Tuning a minibinder against an Arthrobacter DUF3168 protein

The starting design is a 76-residue minibinder that lays its third strand along a loop of the target, a DUF3168 domain-containing protein from an unclassified Arthrobacter. All structures and binding outcomes here are computed, and none has been measured.

Target sequence: MSAQDTLLAMVKAAIPSVTVYDGIITDKEDSLPARYAVLYAPPGLAVAGDVGVTATGRHYDWSITFVAAAPDVHNAAELRWQVQWAQQRVRDYLTARKLTVGGQKIEHVHAELPGRDEQIPARVVLYASDKYRALT

Starting design: SRLRDSLRAALRRILPGDEARIDEILRELEREPSRTFPVVIRVDGEERPATLKIRLLRDRDGNIPDDGGFLIFLSQ

A model of the two together, with the target as the first chain:
């Protein structure tokens, strides 16, 4: 199992009721679930064993974008809560764990406050991205 | 920028070896941070037309951060 597969599995385990995509959303935007997340892993993390073989002092940085959407602008506060809930769940789960045997616990680097995507006038969409790091 | 590096890495997964198209997409996103691009992808060795929709995410101030997020939608 590659380090990228492990990372994706951890995120899915943290928010099992939320669809988690691996960088690319292959569903049509108008048929997406109300809540989803996208994992953006860096190049090289997908190679099995590269991250988990030896503690080398390398940093692997990635981000996760959390999205909540509704058809009605009156739901904006609820959507913000849903995004922040997902951010906290993943943060709690990942920072208690290591990406590689012998590495350090995963570090949460930054959390954005949820913002609205105003370029979608027919829907209310809120999102925020979090940054993470693993020292291996 | 970290955003551009991350987006390039994602695009290379979708359009492997098509560096010219990737460069063009990145240039267009500098002008319009939400764009749809016709592309050709390979599925089981066969080239097929597809649609690639990309949105660069804004922070609460309306800016696109240098280390910001993005959404990539791929549909056939």
């Amino acid at each position: 199992m590659s380090a990228q597969d492990t990372l994706l599995a951890m995120v899915k385990a943290a928010i099992p009721s939320v669809t988690v995509y691996d960088g690319i959303i292959t569903d049509k935007e108008d048929s997406l679930p109300a809540r989803y997340a996208v994992l953006y892993a860096p190049p090289g993390l997908a190679v099995a064993g590269d991250v988990g073989v030896t503690a080398t002092g390398r940093h692997y940085d990635w981000s996760i974008t959390f999205v909540a959407a509704a058809p009605d602008v009156h739901n904006a506060a609820e959507l913000r809560w849903q995004v922040q809930w997902a951010q906290q769940r993943v943060r709690d789960y990942l920072t208690a764990r290591k990406l590689t045997v012998g590495g350090q616990k995963i570090e949460h680097v930054h959390a954005e406050l949820p913002g609205r995507d105003e370029q979608i006038p027919a829907r209310v969409v809120l999102y925020a991205s979090d940054k993470y790091r693993a020292l291996t | 920028s970290r955003l551009r590096d991350s987006l390039r890495a994602a695009l290379r997964r979708i359009l492997p070896g098509d560096e010219a198209r990737i460069d063009e997409i990145l240039r267009e996103l500098e002008r319009e941070p939400s764009r749809t691009f016709p592309v050709v992808i390979r599925v089981d060795g066969e080239e097929r037309p597809a649609t690639l929709k990309i949105r660069l995410l804004r922070d609460r101030d309306g800016n696109i951060p240098d280390d910001g997020g993005f959404l990539i939608f791929l549909s056939q």

Binder I72 and L74 form backbone hydrogen bonds with target I25, flanked by packing from binder F70 and F73. Binder R13 forms a salt bridge with target D22, while binder K53 and R55 pair with target E29. Each step mutates the binder's parent sequence, meaning the best design so far, and is compared with it.

Would you keep a variant with L57->V and D67->V, or drop it? Either way; predicted binding hardly shifts, so the parent stays. Both positions lie in a loop. V57 still touches target Y127 but loses target T65, and position 67 moves its backbone hydrogen bond from target K131 to target S63. Binder D66 gains a salt bridge with target K131, while binder D59 nears the like-charged target E112. Gains and losses may cancel.

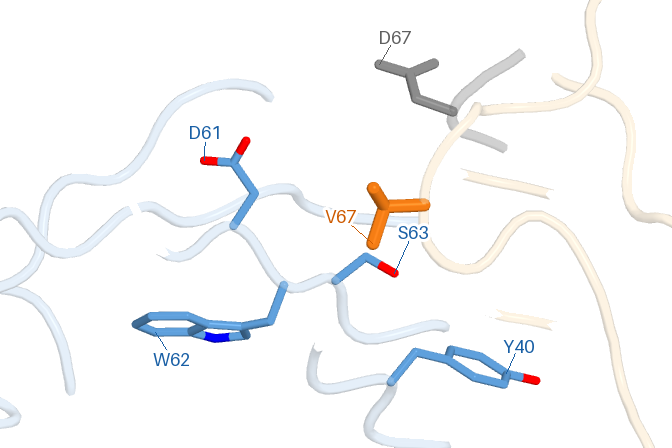
D67->V near target Y40 and S63, with the old binder laid onto the new pose, the old side chain gray, the new one orange and target residues blue. Dashes in these pictures mark polar contacts in a single prediction; some don't hold up in repeat predictions, and the text doesn't count them.

In what direction, if any, would R13->Y move binding? Downward, the prediction says, and the parent stays. In the first helix, R13 makes a salt bridge with target D22 and a hydrogen bond to its backbone. Tyrosine has no positive charge to offer that aspartate, which may be why the variant finds no reliable pose.

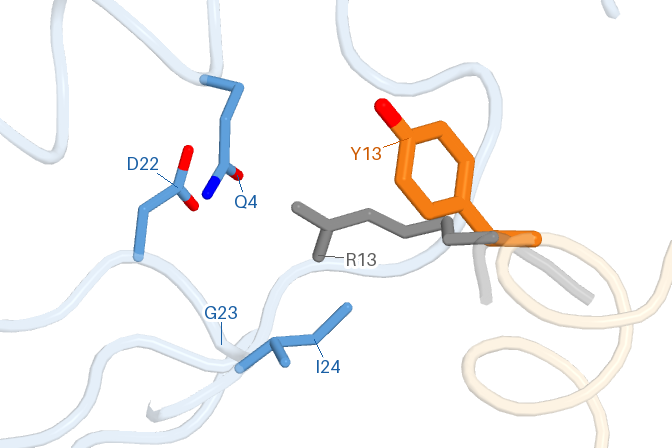
R13->Y beside target D22, G23 and I24.

Is A9->V deleterious? No, it is predicted to be neutral and is not carried forward. A9, also in the first helix, only grazes target P43, whereas valine rests against it. This extra hydrophobic contact seems to add little.

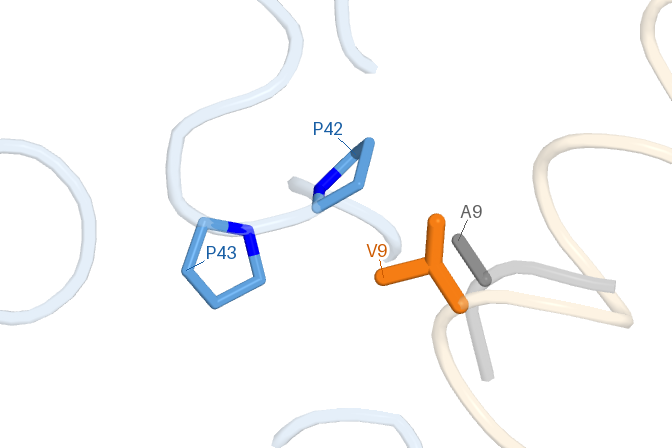
A9->V beside target P42 and P43.

Does F70->Y outperform the parent sequence? No; modelled binding is on par, so F70 stays. Either ring on the third strand packs against target Y40, and the backbone hydrogen bond to that residue persists. The added hydroxyl appears to be tolerated but unused.

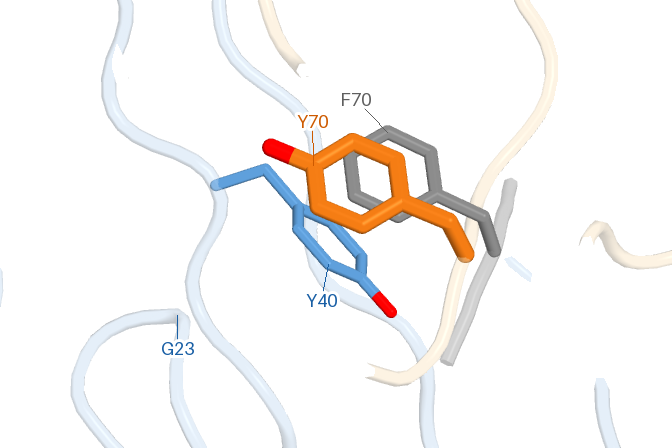
F70->Y beside target G23 and Y40.

Do R13->I and F73->L together tend to improve or spoil binding? They are predicted to spoil it and are dropped. Isoleucine cannot reproduce the salt bridge to target D22, and leucine replaces a ring that sits against target I25, E29 and L32. No dependable pose emerges, and the blame cannot be divided between the mutations.

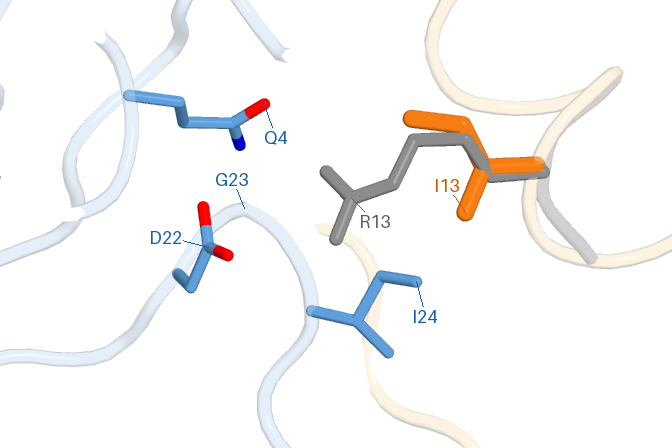
R13->I near target D22 and I24, with the variant laid onto the earlier design's pose.

What's the likely effect of F73->V? A large loss in predicted binding, so the parent stays. The variant has no convincing placement on the target. Valine is hydrophobic but probably too short to cover target I25, E29 and L32 as the phenyl ring does from the third strand.

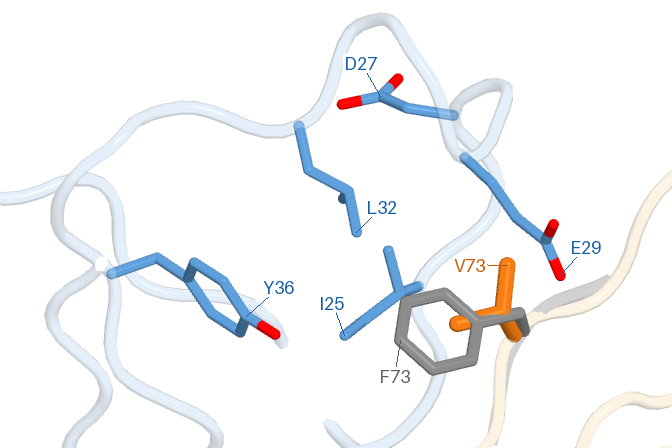
F73->V among target I25, E29, L32 and Y36.

Would you keep S75->E or drop it? Keep it; predicted binding improves, and this becomes the parent sequence. S75, at the end of the third strand, has no lasting target contact. Glutamate lies along target K28 and hydrogen-bonds to the backbone of target E29. Its longer reach plausibly extends the interface, and the neighboring lysine may favor its charge.

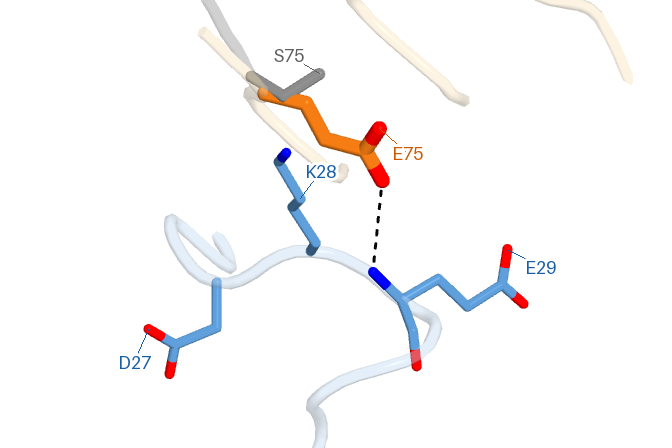
S75->E beside target D27, K28 and E29.

Which way, if any, would R55->Q with L71->I move binding? Sharply downward in the prediction, so both are dropped. From the second strand, R55 forms salt bridges with target E29 and D117 and leans on target Q119 and I120. On the third strand, L71 contacts target I25. The variant has no trustworthy pose. Losing the charge between those acids is a plausible cause, but this step cannot separate the mutations.

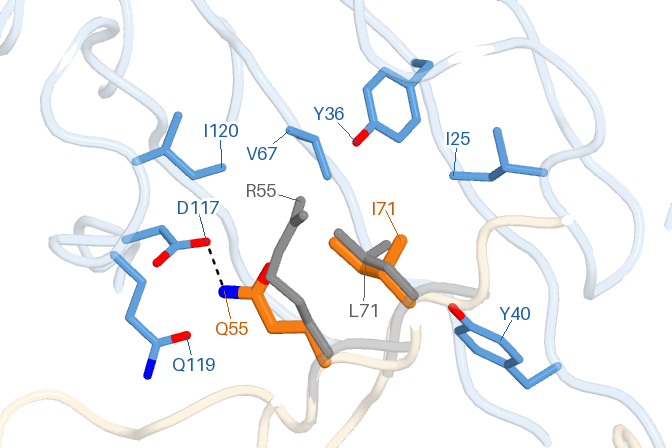
L71->I and R55->Q with target I25, Y40, D117 and I120.

Is the pair D67->E and E75->Y deleterious? Yes, as modelled, and the parent stays. In the loop, E67 trades packing against target K131 for a backbone hydrogen bond to it. Y75 rests on target T26 and K28 but lacks the hydrogen bond to the target E29 backbone. Binder R13 also loses its hold on the target D22 backbone and target I24. The lost hydrogen bonds may outweigh the new packing, though neither mutation is tested alone.

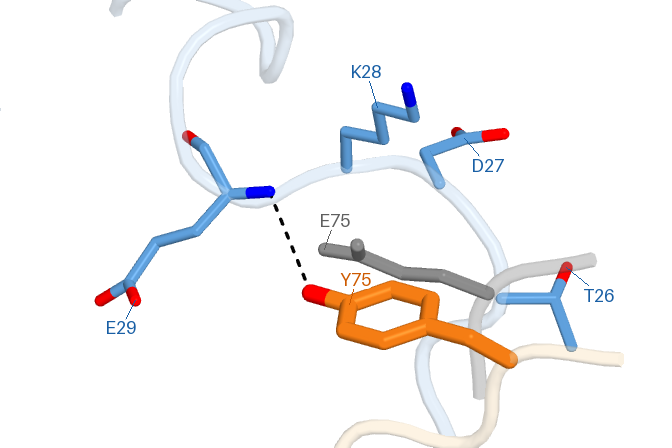
E75->Y beside target T26, K28 and E29.

Does L71->I alone outperform the parent? No; it is predicted to underperform and is dropped. Leucine sits against target I25, while isoleucine only brushes target I25, Y36 and Y40, and binder R2 loses contact with target D61. Branching nearer the backbone may limit its reach. The loss is smaller than when R55->Q accompanies it, suggesting that R55 matters too.

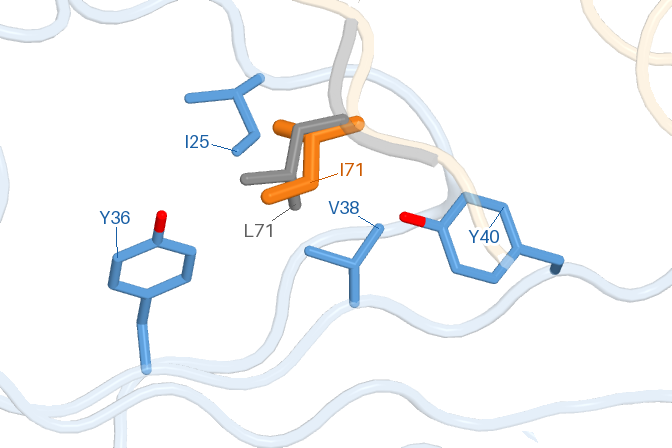
L71->I among target I25, Y36 and Y40.

Does L57->Y tend to improve or spoil binding? It is predicted to spoil it badly, so L57 stays. This loop leucine contacts target T65 and Y127. Tyrosine keeps Y127 but swaps T65 for target D117, an acid that binder R55 pairs with. The contact of binder R2 with target D61 and the hydrogen bond of binder E75 also vanish, hinting that the bulky ring disturbs the wider fit.

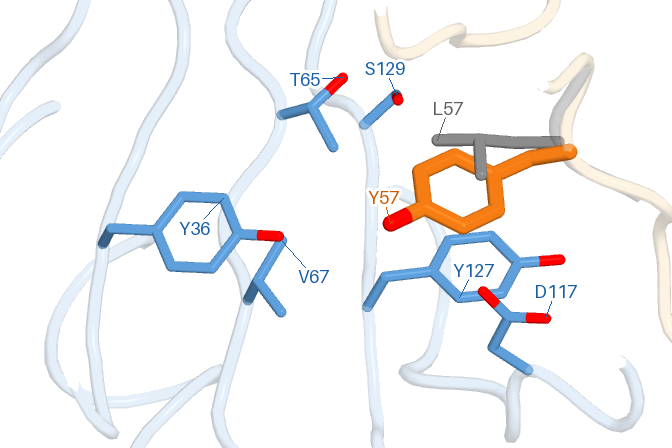
L57->Y among target T65, D117 and Y127.

What's the likely effect of A10->Q? A predicted gain, making this the new parent sequence. A10, in the first helix, scarcely reaches target I24. Glutamine extends to lie against target Y40, although binder R2 loses contact with target D61. The added reach to that ring probably explains the benefit.

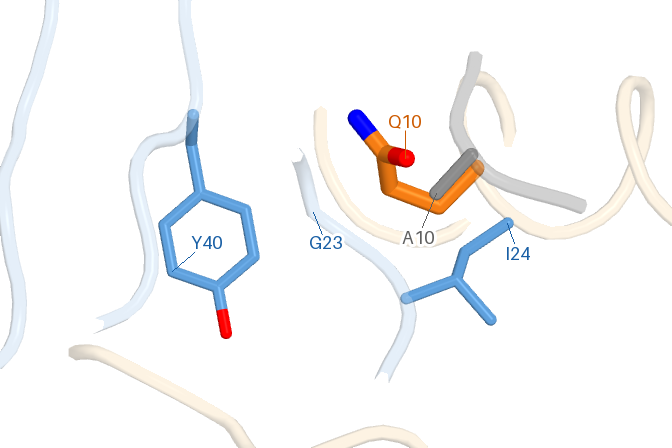
A10->Q near target G23, I24 and Y40.

Would you keep L57->V on its own, or drop it? Drop it; predicted binding suffers. Leucine and valine both contact target Y127 here, so the contacts do not explain the loss. The neutral result in the first step involves a different parent and a second mutation, so it need not carry over.

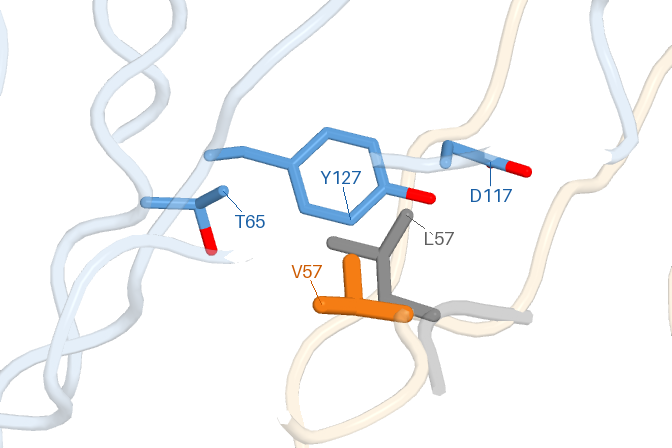
L57->V near target T65, D117 and Y127.

In what direction, if any, would G68->D with L71->R move binding? Upward in the prediction, and both enter the parent sequence. The loop glycine has no steady contact, whereas D68 packs against target Y40 and S63 and hydrogen-bonds to the serine. R71 preserves the contact with target I25 and adds a hydrogen bond to target Y40, as suits a long hydrocarbon stem with a polar tip.

Binder D67 also gains a salt bridge with target K131, while binder Q10 leaves target Y40 and binder L57 and R58 lose their hold on target Y127. The new polar contacts seem to outweigh these losses, but neither mutation can take sole credit.

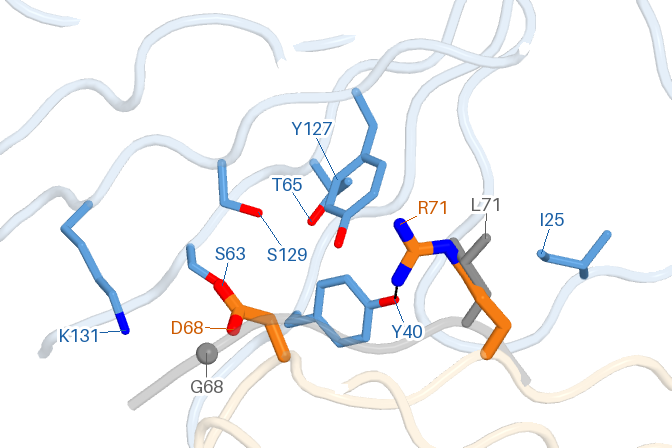
L71->R and G68->D with target I25, Y40, S63 and K131.

Is the pair R58->H and L74->F deleterious? Yes, by prediction, so both are dropped. Loop position 58 only skims target Q119 and Y127 with either side chain, and F74 retains the backbone pairing with target I25. The visible loss is next door, where binder E75 no longer hydrogen-bonds to the target E29 backbone. The larger ring might nudge the strand's end, though the histidine could also contribute.

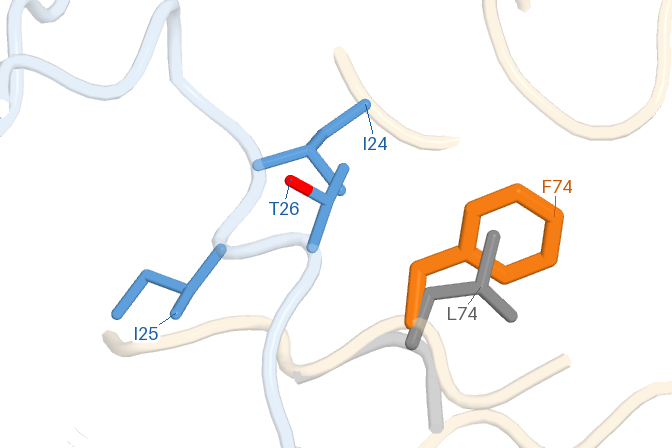
L74->F beside target I24, I25 and T26.

Does E19->D outperform the parent? No; computed binding is on par, and E19 stays. Neither acid makes steady contact with the target from this spot in the second helix, so shortening it apparently changes little.

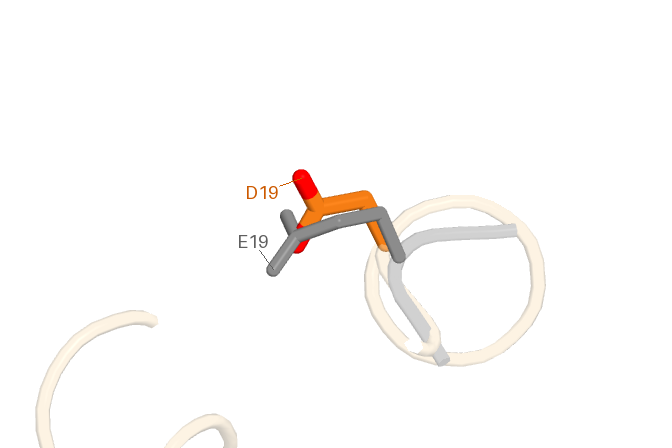
E19->D, with no target residue close enough to be drawn.

The best design carries A10->Q, G68->D, L71->R and S75->E. It is predicted to bind far better than the starting design, with a confidently modelled interface.

Final design: SRLRDSLRAQLRRILPGDEARIDEILRELEREPSRTFPVVIRVDGEERPATLKIRLLRDRDGNIPDDDGFRIFLEQ

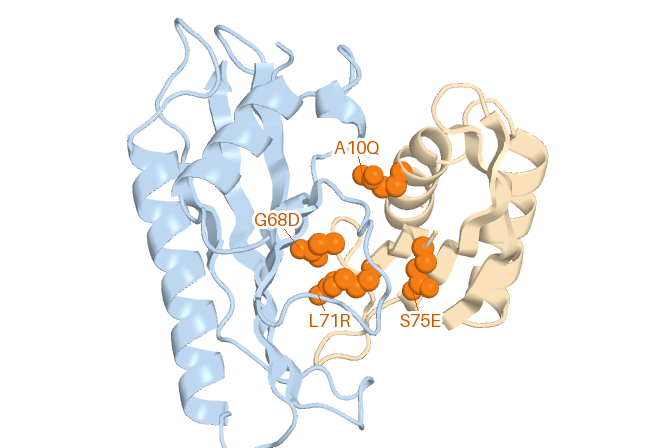
The whole final complex, with the target pale blue, the binder pale orange and side chains that differ from the start as orange spheres.

The predictions favor a binder that pairs the backbone of positions 72 and 74 with target I25 and covers target I25, E29 and L32 with a large hydrophobic side chain, F73. They favor positive charges facing the target's acids: R13 at target D22, and R55 at target E29 and D117, with K53 also serving E29.

Around target Y40, they favor an aromatic ring at binder position 70 and the combination of R71 and D68, with binder D67 meeting target K131. Glutamate at binder position 75 suits the target K28 backbone region despite the nearby negative charge of target E29. Glutamine at binder position 10 helps when introduced, though its contact does not persist.

In the binder, the predictions argue against removing the charge at 13, shrinking F73, placing isoleucine at 71, or exchanging L57 for tyrosine or, on its own, valine. Neutralizing R55 and putting rings at 74 or 75 look risky, though each is tested only alongside another mutation.